The target is a putative Crp/Fnr family transcriptional regulator from Variovorax.

Target sequence: MYLHTLVADLPHADRTALDEASELRAYQCDETVLASGEWTDRVYCVASGLLQVVSHGRAGGADVVTDLICQHDFFLGPSLSESRYQAKHTLVAAEASSVYLIPVAALRGLCEQYPQMALKLLGMAIERTRAMRGQLGLG

Starting minibinder sequence: MSEIKRRVEVKDKDGKKKLKLYLDEDNNIYAEFVSEDDEEGMLDLLEGNDDDIITALKLYLDSIHLKDPDKNYIIEIDDDDNLTSTPIN

This is the structural model for those sequences.
């Protein structure tokens, strides 16, 4: 986490604090990282590998991959207005992956202090969503 | 959709629009993803969706403490993928 471009422009102490608060966890292919309906106080950053965001289709339909989270990219969940959120979708390792589990409260605290960090997150989310809607035809 | 009170445009580093975000009187957020040659797209209600754009935008708005809610904004992406925000009229 310390060398991630999201925080590279921040003071050394803030980068160290975020890195120390974060947990790096390994997942095997097809392992669930976050299950739909689960409460969590973490957001997820891919250190290596690939994660899939999986949701149900229409009522009774097959599960659909709605997003791919690549190396150095984030899954923020539906809302970070509180320190915890309930997952609406399942996050699954599409291959062997290493993932930073970052406390929501730590991320929010840095964004409140450094608005440019929230702007970087917004830019990353826009690029991923635009690519997915234009290339994969998510529906 | 109630009446639009504010909009935010997001542009890439070439100055081309990527999306438009709209807030209505009830603070619902809609997004229109803009094609390369065309500014028209389908409006999507982002509220209640699992869309990281809504989450990141709310984080940003909370952190900058906007004092002029009636202004529109342009958000631009520079060559280093950093965003900047400037108010317009």
């Amino acid at each position: 986490m310390y060398l991630h471009t999201l925080v590279a422009d921040l003071p050394h102490a803030d980068r160290t604090a975020l890195d120390e608060a974060s947990e790096l966890r390994a997942y095997q292919c097809d392992e669930t990282v976050l299950a739909s309906g689960e409460w969590t106080d973490r957001v997820y950053c891919v250190a290596s590998g690939l994660l899939q965001v999986v949701s149900h289709g229409r009522a009774g339909g097959a599960d659909v991959v709605t997003d791919l989270i690549c190396q150095h990219d984030f899954f923020l969940g539906p809302s970070l207005s509180e320190s915890r959120y309930q997952a609406k979708h399942t996050l699954v390792a599409a291959e062997a992956s290493s993932v930073y589990l970052i406390p929501v409260a730590a991320l929010r605290g840095l964004c409140e202090q450094y608005p440019q960090m929230a702007l970087k997150l917004l830019g990353m989310a826009i690029e991923r969503t635009r690519a997915m809607r234009g290339q994969l035809g998510l529906g | 959709m109630s009446e639009i009170k504010r909009r935010v445009e997001v542009k890439d580093k070439d100055g081309k629009k990527k999306l438009k975000l709209y807030l209505d009187e009830d603070n619902n957020i809609y997004a229109e993803f803009v094609s390369e040659d065309d500014e028209e797209g389908m409006l999507d209600l982002l509220e209640g969706n699992d869309d990281d754009i809504i989450t990141a935008l709310k984080l940003y708005l909370d952190s900058i403490h906007l004092k002029d809610p009636d202004k529109n904004y342009i958000i631009e992406i520079d060559d280093d993928d950093n965003l900047t925000s400037t108010p317009i009229n």

Every structure and every effect on binding described here is computed, not measured.

The first mutant swaps the binder's Lys18 to Arg, Thr55 to Phe and Leu83 to Ile. The change is predicted to hurt binding. Neither this mutant nor the starting binder can be placed reliably on the target, so no contacts explain the difference. The starting sequence remains the working design.

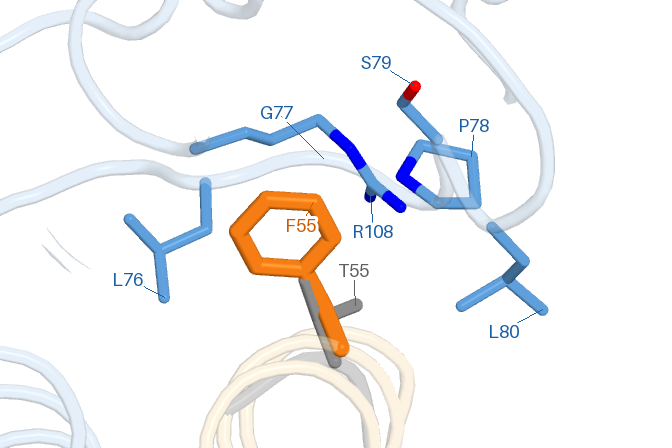
Binder Thr55 to Phe, with the old side chain in gray, the new one in orange, and target residues Leu76 through Leu80 and Arg108 in blue. Here and below, any dashes link polar atoms that lie close in one sampled model; the text goes by what most predictions agree on, which may be fewer bonds.

Our model suggests that swapping Arg6 to Gln, Asp62 to Glu and Asp81 to Asn enhances recognition of the target. A credible complex now appears, with Asn81, on the binder's fifth strand, resting against target Glu127 and Arg130 and hydrogen bonding to the arginine. Removing a negative charge beside Glu127 may relieve repulsion, though Gln6 and Glu62 could contribute despite making no lasting contact. All three swaps enter the working design.

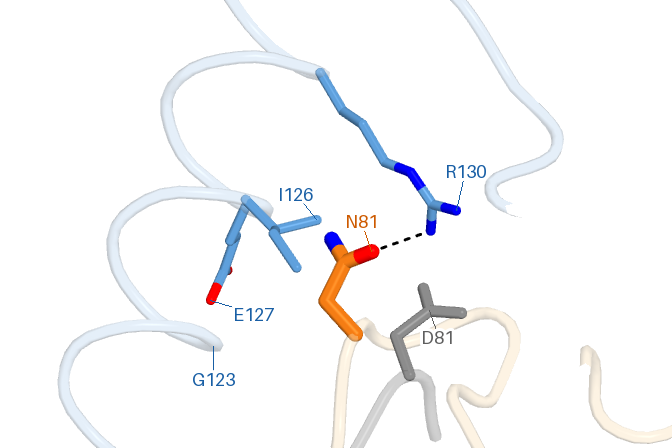
Asp81 to Asn near target Glu127 and Arg130, with the old binder laid onto the new pose.

Next come Phe33 to Tyr, Met42 to Leu, Asp52 to Glu and Thr55 to Ser, a mutant predicted to bind more tightly than the working design. On the binder's second helix, Glu52 keeps the aspartate's salt bridge to target Arg128 and its contacts with Leu76, and also reaches Phe75, plausibly through its extra length. Ser55 gives up the threonine's packing against target Leu76 and Leu80, but hydrogen bonds to the backbone of Ser79 as well as Gly77 and Pro78. Binder Leu42 only grazes the target and Tyr33 stays clear. The four swaps carry forward together.

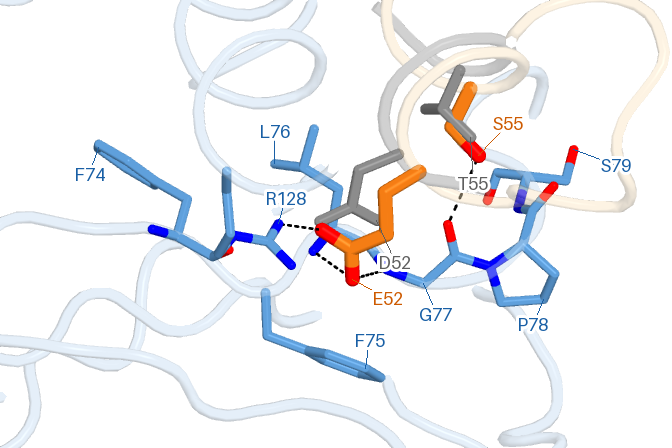
Asp52 to Glu and Thr55 to Ser, beside target Phe74 through Ser79 and Arg128.

Binding is evaluated for Glu62 to Leu, Leu66 to Tyr and Leu83 to Phe, which are predicted to hurt it severely. In the working design, Leu83 lies against target Leu119, Leu122 and Gly123, Leu66 meets target Glu112, and Glu62 brushes target Ser81. The mutant has no dependable placement, perhaps because rigid aromatic rings fit poorly where the leucines sat. It is dropped.

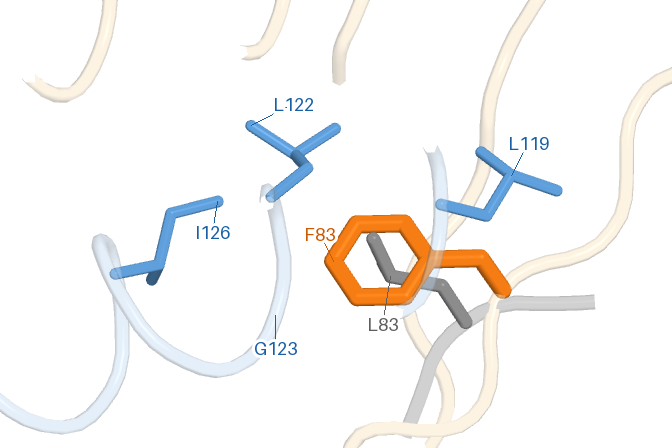
Leu83 to Phe, facing target Leu119, Leu122, Gly123 and Ile126.

Modeled here are Leu45 to Trp, Asp50 to Leu and Asp51 to Trp, and they appear to impair binding greatly. Beforehand, Leu45 on the binder's first helix covers target Ile126, Thr129 and Arg130, Asp50 hydrogen bonds to target Thr129, and Asp51 forms a salt bridge with target Lys88. The replacements add bulk and cannot reproduce those polar links, which may be why no convincing complex forms. The working design stands.

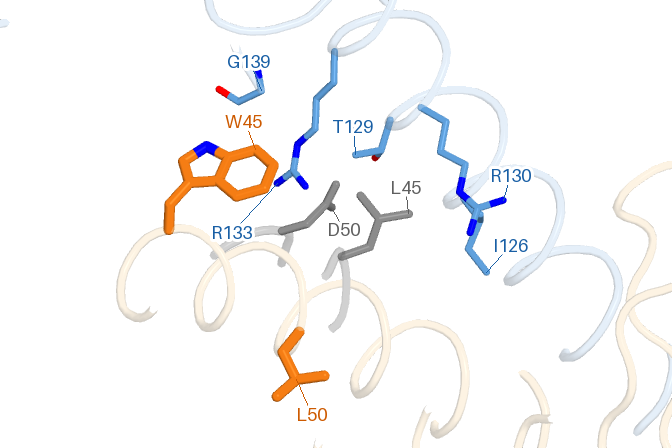
Leu45 to Trp and Asp50 to Leu, laid onto the earlier design's pose near target Ile126, Thr129, Arg130 and Arg133.

Changing Glu40 to Asp and Ala56 to Val is expected to help binding. Val56, on the second helix, touches target Leu121 and Leu122 just as alanine does, and its extra methyl groups may fill that hydrophobic space better. However, Asp40 in a binder loop also gains a backbone hydrogen bond to target Arg130, and Ser55 trades its bonds to target Gly77 and Pro78 for one to Leu80. The credit cannot be divided, and both swaps are kept.

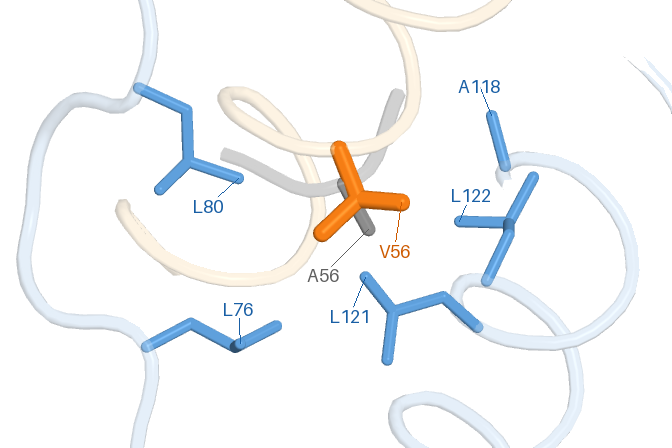
Ala56 to Val among target Leu76, Leu80, Ala118, Leu121 and Leu122.

For Tyr60 to His, Leu66 to Trp and Ile75 to Tyr, our model suggests strongly hindered recognition. The binder's Tyr60 spans target Pro115, Ala118 and Leu119, with Ile75 on the fourth strand also meeting Leu119 and Leu66 meeting target Glu112. A smaller, more polar ring at 60 and bulkier ones elsewhere could spoil this fit, but the mutant's position is too uncertain to tell. None is kept.

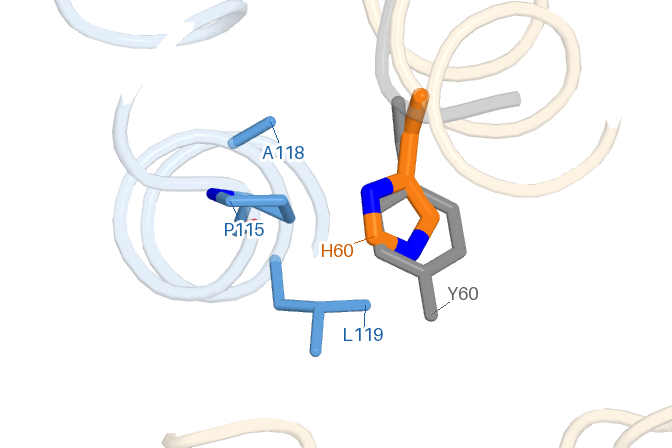
Tyr60 to His beside target Pro115, Ala118 and Leu119.

Consider Glu47 to Lys and Gly48 to Glu: in predicted binding, probably indistinguishable from the working design. Both lie on the binder's first helix, where position 47 makes no lasting contact with either charge. Glu48 forms a new salt bridge with target Arg133, while Asp50 loses its hydrogen bond to target Thr129, so gain and loss may cancel. The mutant is not adopted.

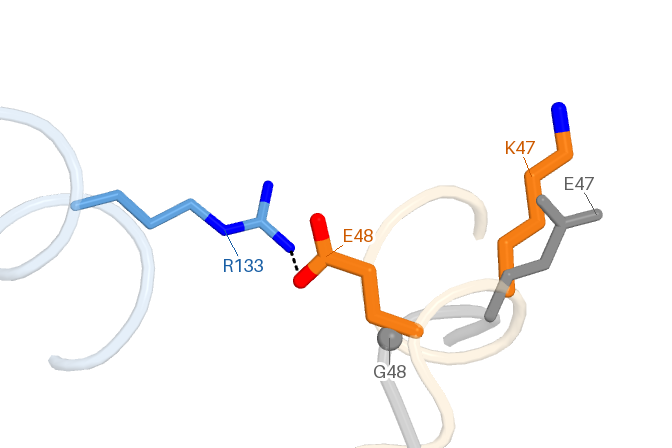
Gly48 to Glu and Glu47 to Lys, with target Arg133.

Evaluating Gly48 to Gln, Tyr60 to Ile, Ile64 to Val and Ile75 to Val gives a large predicted loss of binding. Gly48 has no stable contact to lose, but the other swaps all shrink side chains that cover the target's Pro115, Ala118 and Leu119 patch. Too little hydrophobic packing is a reasonable guess for why the binder no longer settles in place. The mutant is set aside.

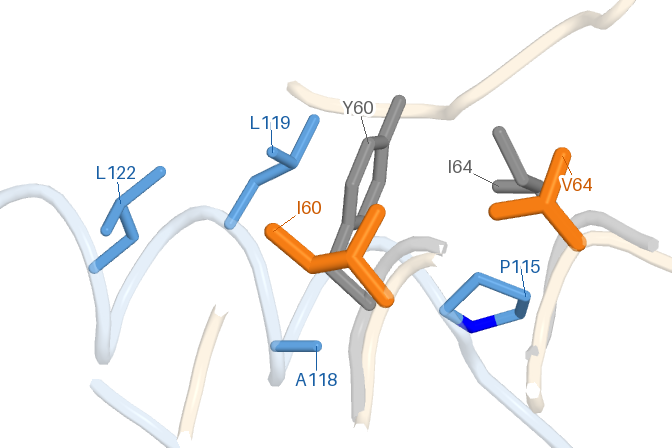
Tyr60 to Ile and Ile64 to Val, near target Pro115, Ala118, Leu119 and Leu122.

The mutant modeled next carries Leu45 to Phe, Leu57 to Phe, Leu59 to Lys and Thr84 to Ser, and it appears to bind far more weakly. On the working design's second helix, Leu57 touches target Leu122, and Leu59 rests against target Arg108 and Cys111. Lysine would bring a positive charge close to that arginine, and the phenylalanines may crowd their neighbors. No reliable complex is available to check either idea, and the swaps are discarded.

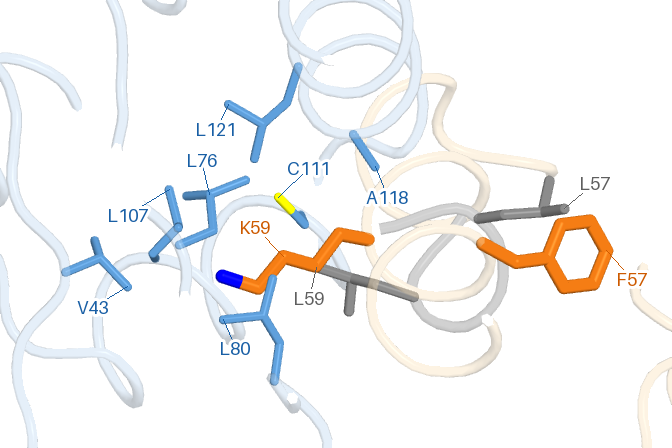
Leu59 to Lys and Leu57 to Phe, laid onto the earlier design's pose near target Leu76, Leu80, Cys111, Ala118 and Leu121.

The change of Leu45 to Val, Val56 to Ala and Ser63 to Ala is computed to hurt binding. Ala63 still meets target Pro115 and adds Glu112, but lacks the hydroxyl that bonds to the backbone of target Cys111. Ala56 offers less surface to target Leu121 and Leu122, while Val45 remains against the target around Thr129. The lost bond and thinner packing could both matter. The working design is unchanged.

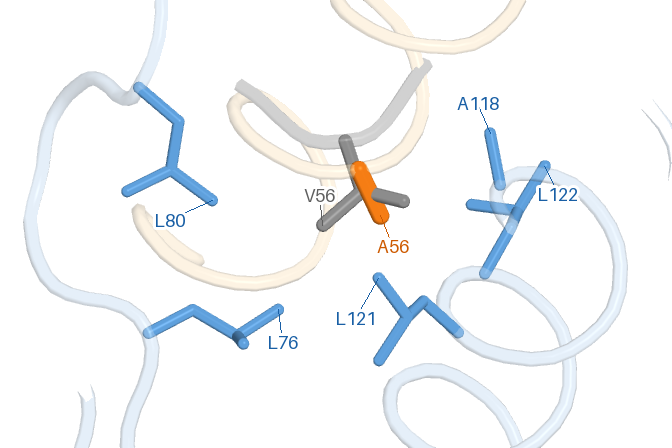
Val56 to Ala among target Leu76, Leu80, Ala118, Leu121 and Leu122.

Our model suggests that Asp44 to Ser, Ile75 to Lys and Ile77 to Met greatly hinder recognition. The two isoleucines, on the binder's fourth strand, lean on target Leu119 and Ile126 respectively, while Asp44 bonds to target Arg133 through its backbone. A charged lysine against Leu119 is a plausible culprit, though the mutant cannot be placed with confidence. It goes no further.

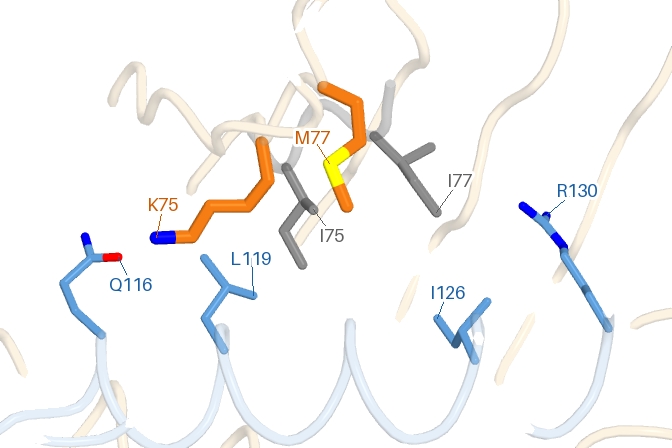
Ile77 to Met and Ile75 to Lys, laid onto the earlier design's pose near target Gln116, Leu119, Ile126 and Arg130.

Now take Leu45 to Tyr, Ile64 to Met, Leu83 to Tyr and Thr84 to Met: by prediction, far looser than the working design. Tyr45 keeps target Thr129 but loses Arg133, and Tyr83 exchanges target Leu119 for Ile126. Nearby, the binder's Asn81 lets go of target Glu127 and Arg130. The methionines keep their predecessors' partners, so the rings seem the likelier source of disruption. All four are rejected.

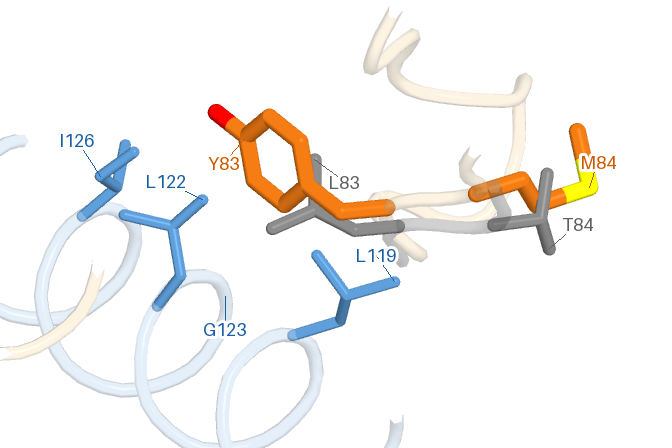
Leu83 to Tyr and Thr84 to Met, facing target Leu119, Leu122, Gly123 and Ile126.

Binding is evaluated for Asp51 to Gln and Leu83 to Tyr, which are expected to hurt it badly. Neutral glutamine cannot keep the salt bridge to target Lys88, and tyrosine again puts a ring where leucine fits against target Leu119 and Leu122. Either could explain why no trustworthy complex emerges, and neither is retained.

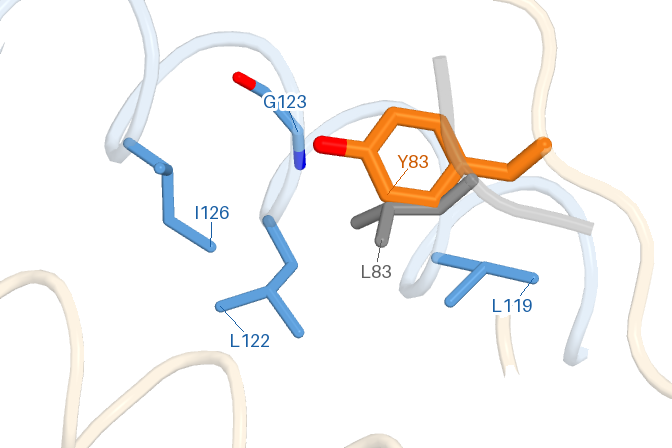
Leu83 to Tyr beside target Leu119, Leu122, Gly123 and Ile126.

When Leu43 to Ile and Ile53 to Val are modeled, they appear to enhance binding. Position 43 stays off the target, and Val53, on the second helix, keeps target Ala125 and Ile126 while losing Thr129. Elsewhere, Asp44 gains a salt bridge to target Arg133 and Ser63 a hydrogen bond to the backbone of target Glu112, though Glu52 loses its bond to target Leu76. The benefit may come indirectly, from the helices settling differently. Both swaps join the working design.

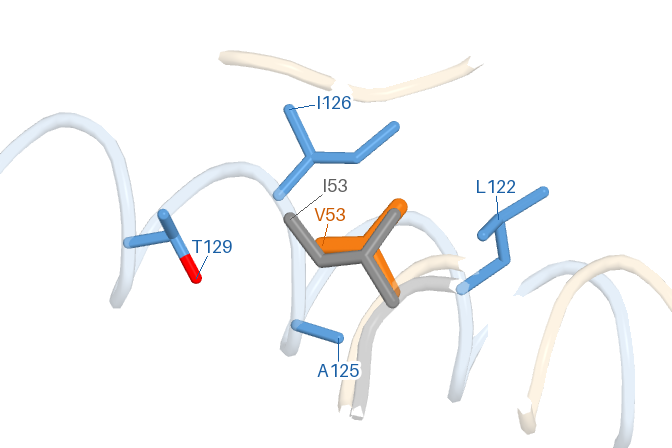
Ile53 to Val near target Leu122, Ala125, Ile126 and Thr129.

Changing Gly48 to Glu, Glu76 to Ile and Thr86 to Lys is predicted to be neutral for binding. Glu48 again pairs with target Arg133, while the two strand positions make no lasting contact. Binder Leu42 and Leu45 pick up target Ile126, but Leu45 leaves target Arg130 and Arg133, and Ser63 loses its bond to target Glu112. These shifts may offset each other, and the working design stays.

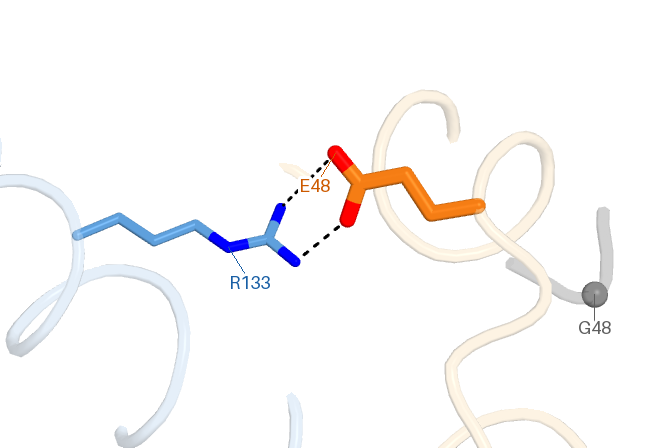
Gly48 to Glu beside target Arg133, with the old binder laid onto the new pose.

Our model suggests that Glu47 to Lys, Gly48 to Glu and Tyr73 to Phe enhance recognition. Glu48 takes over from Asp44 as a salt bridge partner of target Arg133. Leu42 and Leu45 gain target Ile126, Leu45 leaves the two arginines, and Glu52 recovers its bond to target Leu76. Neither Lys47 nor Phe73 holds a contact. Since the Glu48 bridge also appears in two neutral mutants, it seems insufficient alone, and Phe73 or the combination with earlier swaps may matter. All three carry forward.

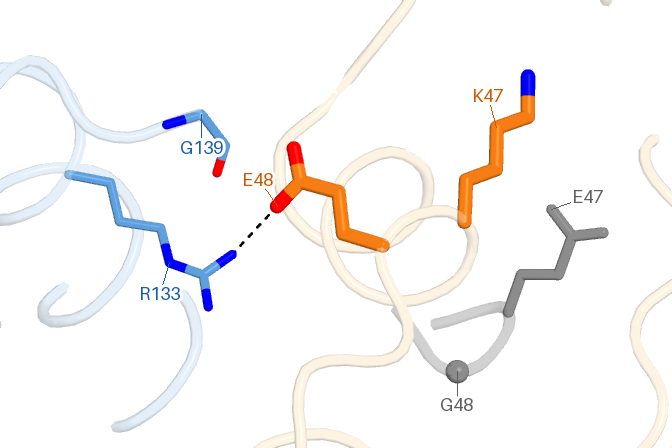
Gly48 to Glu and Glu47 to Lys near target Arg133 and Gly139, with the old binder laid onto the new pose.

Consider Ser55 to Thr, Val56 to Ala and Ile64 to Thr: computed to be much looser than the working design. Thr55 bonds to the target backbone at Pro78 instead of Gly77 and Leu80. Ala56 and Thr64 keep their partners but offer less hydrophobic surface. Farther away, Leu59 loses target Arg108 and Asn81 loses target Ile126 and Glu127, suggesting that the whole binder shifts. The swaps are dropped.

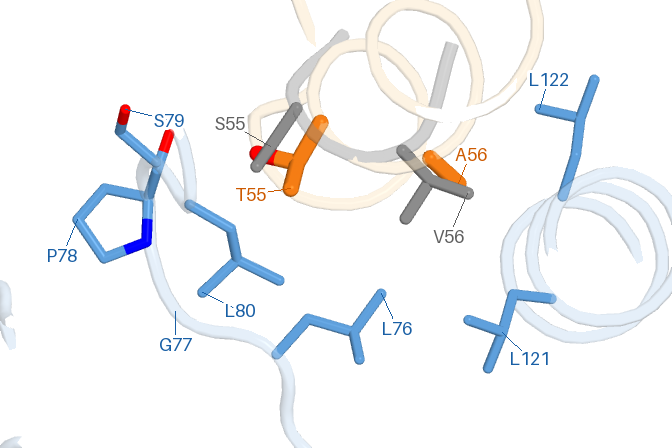
Ser55 to Thr and Val56 to Ala, beside target Leu76 through Leu80, Leu121 and Leu122.

The best design overall is the working design completed by Glu47 to Lys, Gly48 to Glu and Tyr73 to Phe. It has a confidently modeled interface and is predicted to bind far better than the start.

Final minibinder sequence: MSEIKQRVEVKDKDGKKKLKLYLDEDNNIYAEYVSEDDEDGLIDLLKENDDEVISVLKLYLESIHLKDPDKNFIIEIDDDNNLTSTPIN

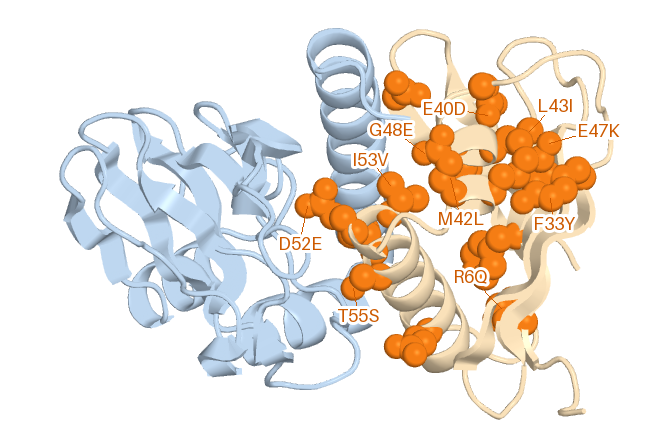
The final complex, with the target in pale blue, the binder in pale orange, and side chains that differ from the start as orange spheres.

For this target, the predictions favor a closely fitted hydrophobic center, carried mainly by the binder's second helix. Val56 covers target Leu121 and Leu122, Leu59 meets target Leu80, Arg108 and Cys111, and Tyr60 and Ile64 cover the patch around target Pro115. Aliphatic side chains extend this surface, with binder Ile75 and Leu83 on target Leu119, and binder Leu42 and Leu45 on target Ile126.

Around that center, the predictions favor acids facing the target's basic residues: binder Glu48 and Asp50 with Arg133, Asp51 with Lys88, and Glu52 with Arg128. Serines at binder positions 55 and 63 hydrogen bond to the target's backbone, and a neutral Asn81 suits the surface beside target Glu127.

The predictions disfavor mutants with aromatic rings at binder positions 45, 66 or 83, lysine at 59 or 75, smaller side chains at 56, 60, 64 or 75, or no acid at 51. Because every swap is tried alongside others, these preferences are inferred from combinations rather than shown for single residues.